Designing a minibinder against a bacterial cis-CaaD-like tautomerase

The target is a bacterial protein with a tautomerase cis-CaaD-like domain. Its site combines an exposed strand edge, a neighboring helix and several loops.

Target sequence: MPLYRCTTPVGTLDDTGRQRIAETITAIHCDLTGAPPTFVHVQFFDGPEPTLHGGIRAGRDATLTDRLIERCVREVGAIAGVEFSMRTTATNASSIFEGGRVFPEPGEEAAWLDAR

Starting minibinder, 68 residues: RLHYVSAQVGDQRIEVELEDDEEAILYTAAGGRWIPYRVELIKDGDGLRLTIYDADDTVLLVVEIDDD

In silico complex, binder last:
Amino acid sequence: MPLYRCTTPVGTLDDTGRQRIAETITAIHCDLTGAPPTFVHVQFFDGPEPTLHGGIRAGRDATLTDRLIERCVREVGAIAGVEFSMRTTATNASSIFEGGRVFPEPGEEAAWLDAR
Amino acid sequence: RLHYVSAQVGDQRIEVELEDDEEAILYTAAGGRWIPYRVELIKDGDGLRLTIYDADDTVLLVVEIDDD
């Protein structure tokens, strides 16, 4: 359910770096939320700017979210040797199966949630 | 456009979030180990195809997504 996106320029990470970052993000997420580690998924992309994005369950308090961002930017940045910008989005626990469901565009989250 | 897909690969439930024609390396903690997958979402006519590969680029699963 918790799903993170880590984007770095080509050549920033190798397999070891990606694994360390996935472990680190998962540890941070689990420490702050109590979630099982097997729930955390981390996706890695190539892109021109270092960014992190965390899709987390709706209803988490803003203090938790701020701590998550602060720790991720610090600890993941140290591993990758770059300064990340990071944001989070809130998601509901929605039923998704083979075949998928289109995730809402930014700004359309309320309508998407109502349509579930 | 961003798509969220949950799929079963062997005994593992994996979740991906990709835009049209996007690919990523996905890590998840399955059974206490960190397992990498390569995942891609390709627009194919009036639908989408999610392909999940193992570390050796062997196809593990293909999911066809209706983009109606």

Every structure and binding outcome here comes from computation, not experiment. The binder's second and third strands lie along the target's His41 to Phe45 strand, and all edits are to the binder.

The first mutant combines L2Y, E17L and I25L. Leu2 grazes the target's Arg5, Glu17 rests on its Leu3, and Ile25 on its Arg18. The predicted verdict is an improved binder, which becomes the working design. In a shifted pose, Tyr2 packs on the target's Arg5 and His53 and hydrogen-bonds to Arg87, while Leu17 covers both Leu3 and Arg5. Leu25 keeps the old contacts, so fuller packing around Arg5 is the likeliest explanation.

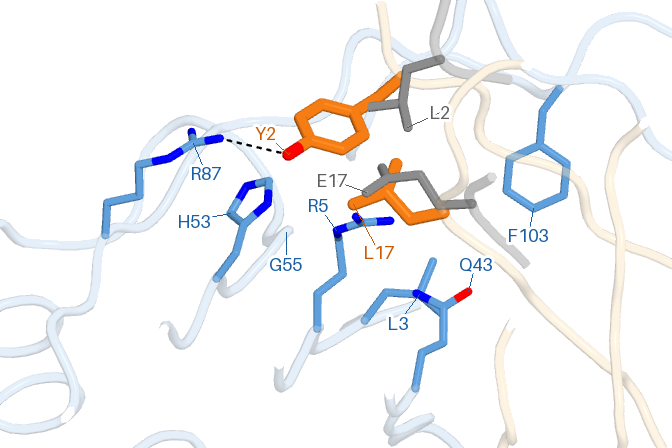
E17L and L2Y near the target's Leu3, Arg5, His53 and Arg87, with old side chains gray, new ones orange and target residues blue. Only one of the repeated predictions is pictured each time, with dashes for its possible hydrogen bonds; the text follows the consensus of the predictions, so the two can differ.

L17F and E22Y replace that leucine and a glutamate that salt-bridges the target's Arg5 and touches Phe45. By the model's reckoning, this binds far more weakly than the working design. No reliable pose emerges; crowding by the rings or loss of the charge pair could be responsible.

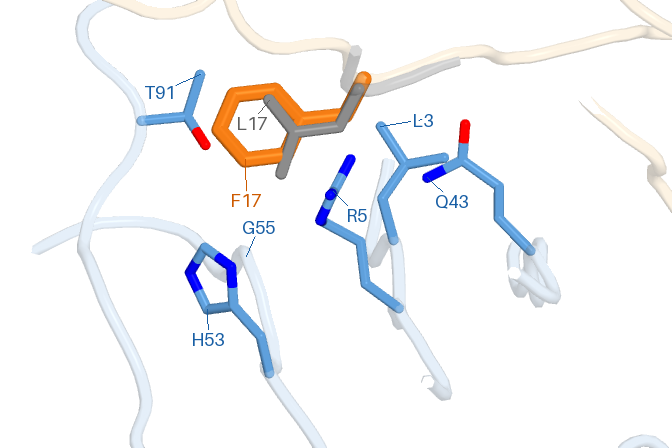
L17F, laid onto the earlier pose, near the target's Leu3, Arg5 and Gln43.

R1H changes a residue with no steady contact, and Y27F a ring lying against the target's Arg18, Gln19, Ala22 and Phe44. The mutant is predicted to associate far less readily. The pose moves, Phe27 leaves Gln19 and Ala22, and the binder's Trp34 loses the target's Glu23 and Thr26. The tyrosine hydroxyl may help seat the binder on this polar helix.

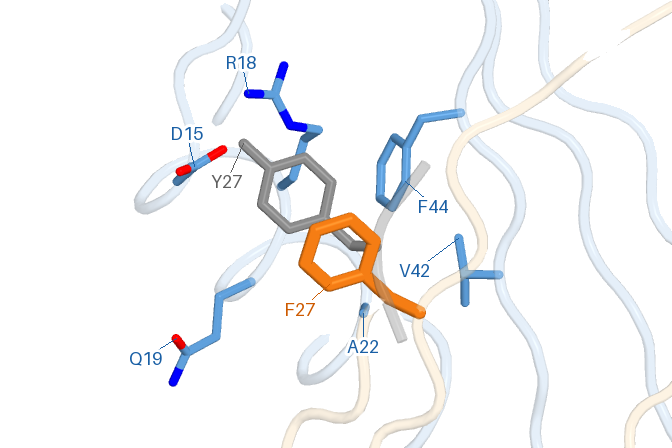
Y27F among the target's Asp15, Arg18, Gln19, Ala22 and Phe44.

I14V and L26F both alter residues beside the target's His41, which Ile14 brushes and Leu26 packs against. Together they greatly destabilize the modelled complex. There is no dependable pose to inspect, though phenylalanine may be too bulky here.

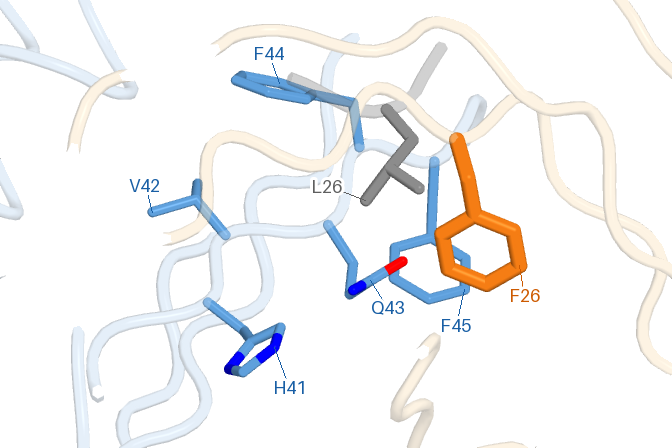
L26F beside the target's strand from His41 to Phe45.

Y4P and L17E remove side chains that pack on the target's Met1 and Leu3, and on Leu3 and Arg5, respectively. The computed verdict is a badly impaired binder. Pro4 only skims the target's Ser95 to Phe97, Glu17 keeps just its backbone hydrogen bonds, and the binder's Tyr2 loses His53 and Arg87. Both edits plausibly uncover Leu3, and proline also suits a strand poorly.

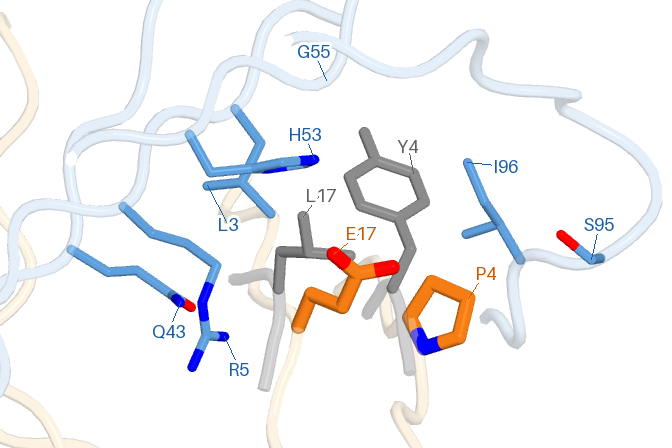
L17E and Y4P with the target's Leu3, Arg5, Ser95 and Ile96.

E15L replaces a glutamate lying on the target's Leu3 and His41, and I65V a residue without steady contact. The model expects much weaker binding. Leu15 reaches the target's Met1 and Val65 finds Gly100 to Val102, but the pose shifts and the binder's Tyr2 again loses His53 and Arg87. The new contacts apparently cannot repay that loss.

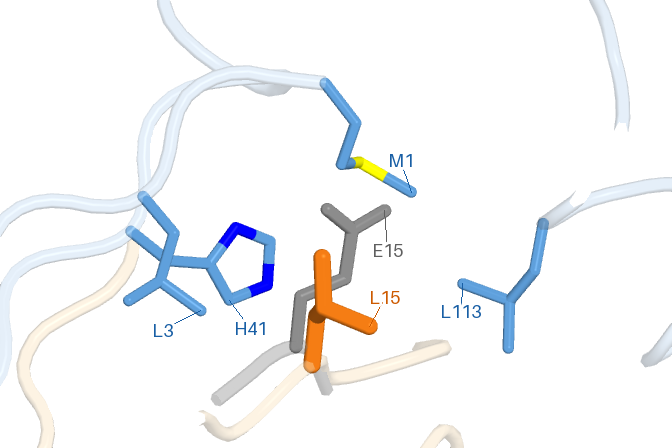
E15L near the target's Met1, Leu3 and His41.

In E23K with T28H, the old glutamate hardly meets the target's Phe45, while the threonine packs on His41 and hydrogen-bonds to the Val40 backbone. This mutant is predicted to associate more readily and becomes the working design. His28 stays on His41 but bonds to the target's Thr38 backbone, and in the adjusted pose the binder's Ala29 meets Pro37. Histidine's longer reach may help, though Lys23, still peripheral, could contribute through charge.

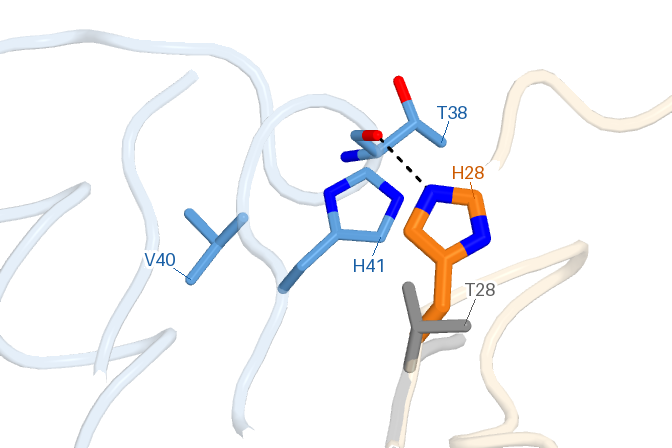
T28H with the target's Thr38, Val40 and His41.

A7S alters a residue with no lasting contact, and L25Y one that packs on the target's Arg18 and pairs with the Phe44 backbone. The pair destabilizes the predicted complex. Tyr25 keeps both interactions and adds packing on Phe44 as the pose shifts, so the contacts do not explain the decline.

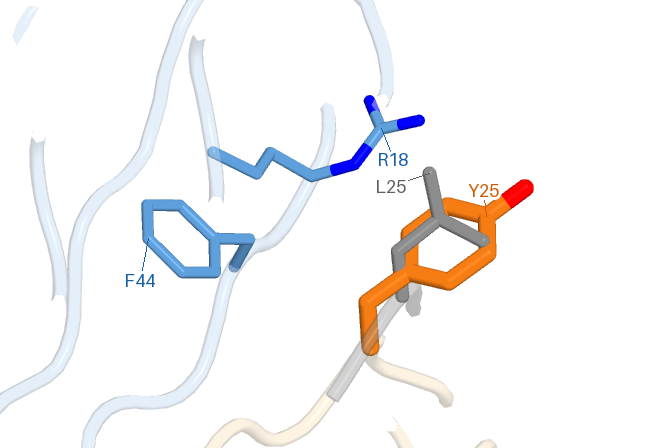
L25Y beside the target's Arg18 and Phe44.

Another mutant joins E19D, L25Y and L26F. Glu19 grazes the target's Arg5, Leu25 sits on Arg18, and Leu26 on His41 and Gln43. The predicted verdict is a severely impaired binder, with no trustworthy pose. Both mutants carrying Phe26 behave this way, which casts suspicion on it without isolating it.

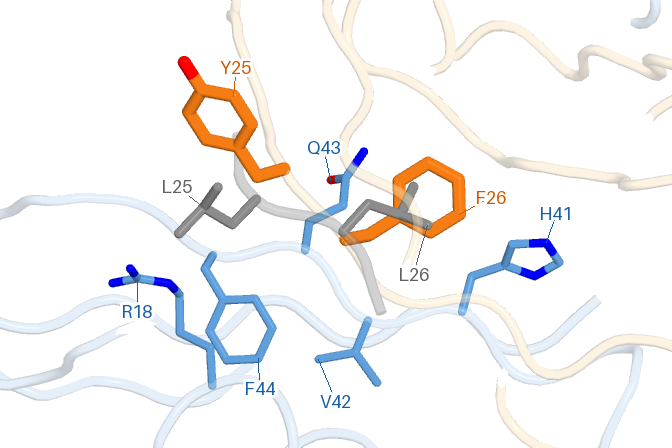
L25Y and L26F with the target's Arg18 and His41 to Phe44.

V5I and A29L enlarge a valine with no steady contact and the alanine on the target's Pro37. By the model's reckoning this is a stronger binder, and it becomes the working design. Ile5 just brushes the target's Ser95, and Leu29 stays on Pro37. The pose shifts, and the binder's Tyr27 now hydrogen-bonds to the target's Asp15 and Arg18, so the benefit may be indirect, through better seating on the helix.

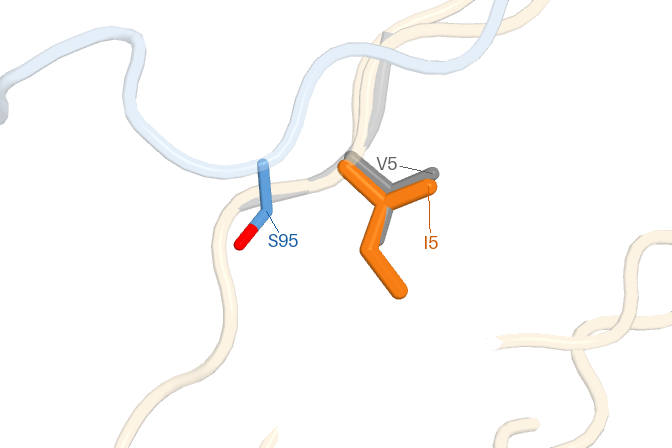
V5I near the target's Ser95, with the old binder laid onto the new pose.

Y4P returns with E15V. Tyr4 now covers the target's Met1, Leu3, Thr91 and Ala93, and Glu15 hydrogen-bonds to the Met1 backbone. Association is predicted to be far poorer. Pro4 touches the target's Ile96 and pairs with the Phe97 backbone, while Val15 packs on Met1, Leu3 and His41 without the side-chain hydrogen bond. Losing both the broad ring and that polar link probably outweighs the gains.

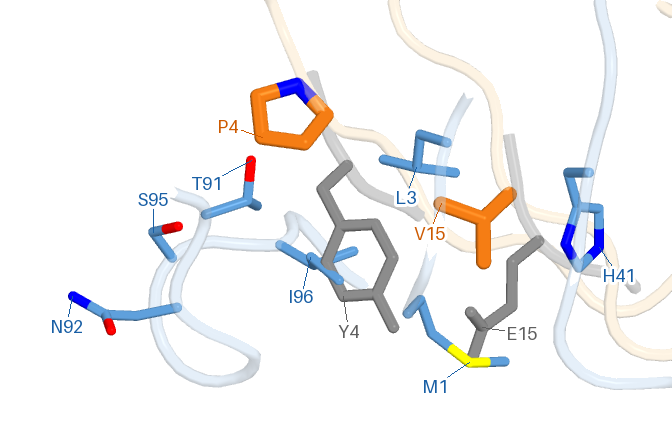
Y4P and E15V near the target's Met1, Leu3, His41, Thr91 and Ile96.

Y2E, L25F and R49E replace the tyrosine on the target's Arg5, His53 and Arg87, the leucine on Arg18, and an arginine close to the like-charged Arg116. They destabilize the computed complex. Glu2 only skims the target's Arg5 and Ser95, Phe25 adds nothing, and Glu49 finds no steady partner. Any relief from repulsion seems too small to replace the tyrosine.

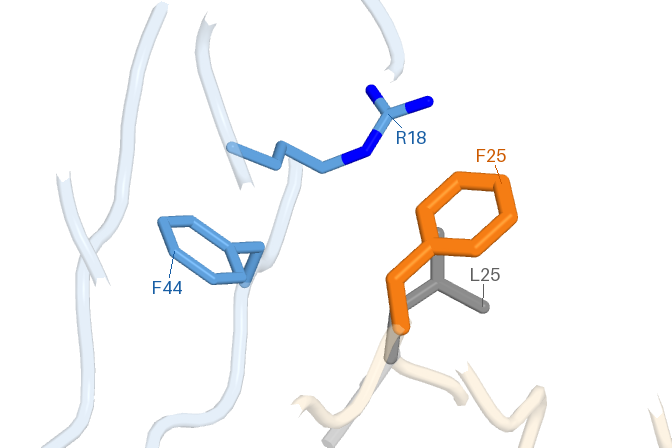
L25F beside the target's Arg18 and Phe44.

E15T and L29V shorten the residues on the target's Met1, Leu3 and His41, and on its Pro37. The modelled verdict is an impaired binder. Both keep their packing, and Val29 adds the target's Thr38, but Thr15 lacks the bond to Met1 and the binder's Tyr27 loses its bonds to Asp15 and Arg18. Either polar loss could matter.

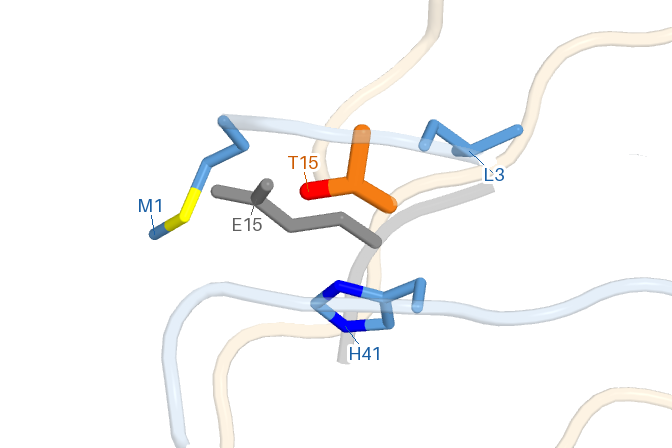
E15T with the target's Met1, Leu3 and His41.

Y2L and L17E restore the starting residues in place of the pair packed around the target's Arg5. The model expects far weaker binding. Glu17 does form a salt bridge with Arg5, but Leu2 scarcely reaches it and the pose shifts. This suggests that packing around the arginine is worth more than another charge pair.

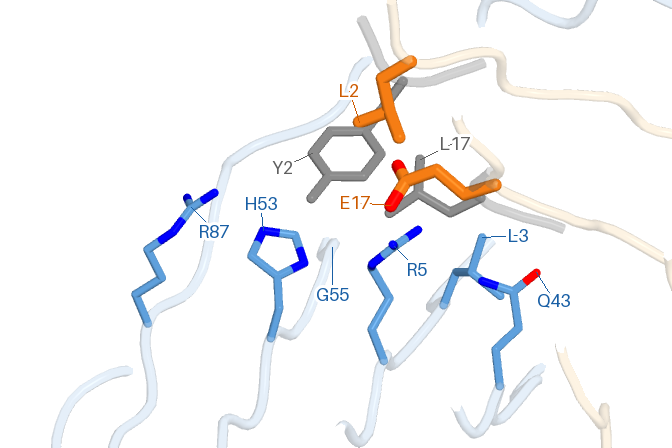
L17E and Y2L near the target's Leu3, Arg5, His53 and Arg87.

E15I and E22D change the glutamates that bond to the target's Met1 backbone and Arg5. The mutant is predicted to associate much less readily. Ile15 packs but cannot make the Met1 bond, and Asp22 keeps Phe45 without the salt bridge, presumably being too short. The binder's Tyr2 also loses His53 and Arg87.

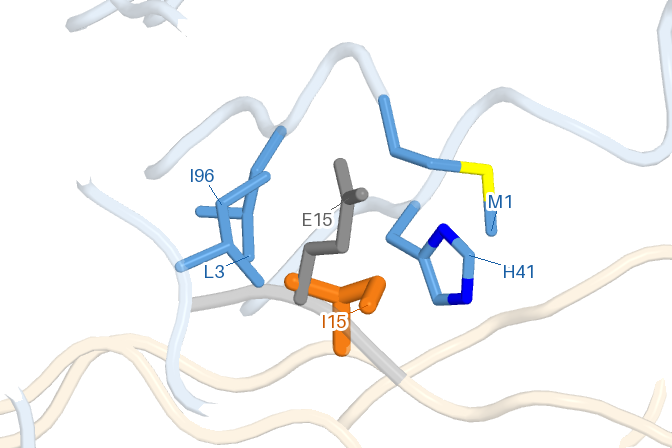
E15I near the target's Met1, Leu3, His41 and Ile96.

R13N and A24T replace an arginine salt-bridged to the target's Glu98 and an alanine on its Phe45. They destabilize the predicted complex. Thr24 adds packing on the target's Gln43 and a hydrogen bond to the Phe44 backbone, but Asn13 gives up the salt bridge and the binder's Tyr27 loses its bonds to Asp15 and Arg18, probably the greater cost.

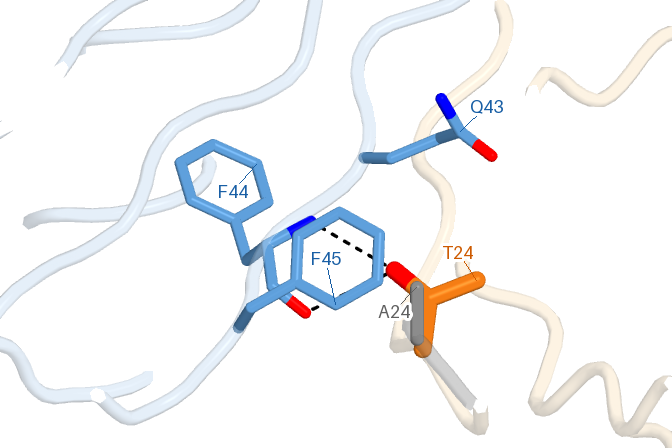
A24T with the target's Gln43, Phe44 and Phe45.

The best design overall carries L2Y, V5I, E17L, E23K, I25L, T28H and A29L. It is predicted to bind far better than the start, with a confidently modelled interface.

Final sequence: RYHYISAQVGDQRIEVLLEDDEKALLYHLAGGRWIPYRVELIKDGDGLRLTIYDADDTVLLVVEIDDD

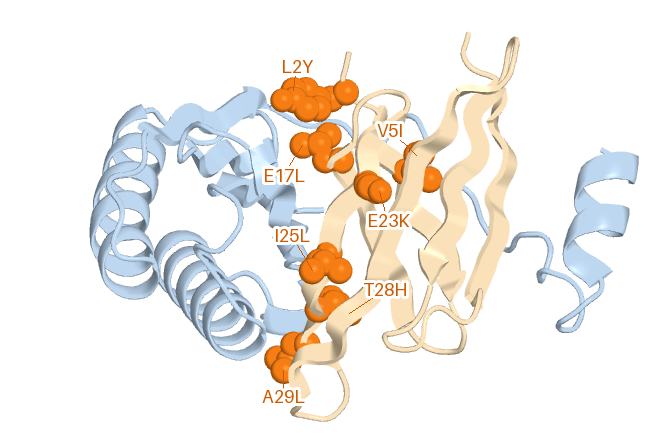
The final complex, with the target pale blue, the binder pale orange and side chains that differ from the start as orange spheres.

The predictions favor a binder that pairs its backbone with the target's His41 to Phe44 strand and covers the surface on either side. Around the target's Leu3 and Arg5, that means tyrosines at binder positions 2 and 4, leucine at 17, and glutamate at 22 for the salt bridge. Glutamate at 15 and arginine at 13 supply polar links to the target's Met1 and Glu98. Against the helix, the model prefers the binder's Tyr27 with its hydroxyl, alongside Trp34, with His28 and Leu29 reaching the target's Thr38 and Pro37.

The predictions disfavor aromatic rings at binder positions 17, 25 and 26, proline at 4, aliphatic residues or threonine at 15, and trading the packing at 2 or 17 for a negative charge. Since every mutant combines edits, these preferences are inferences, firmest where several mutants agree.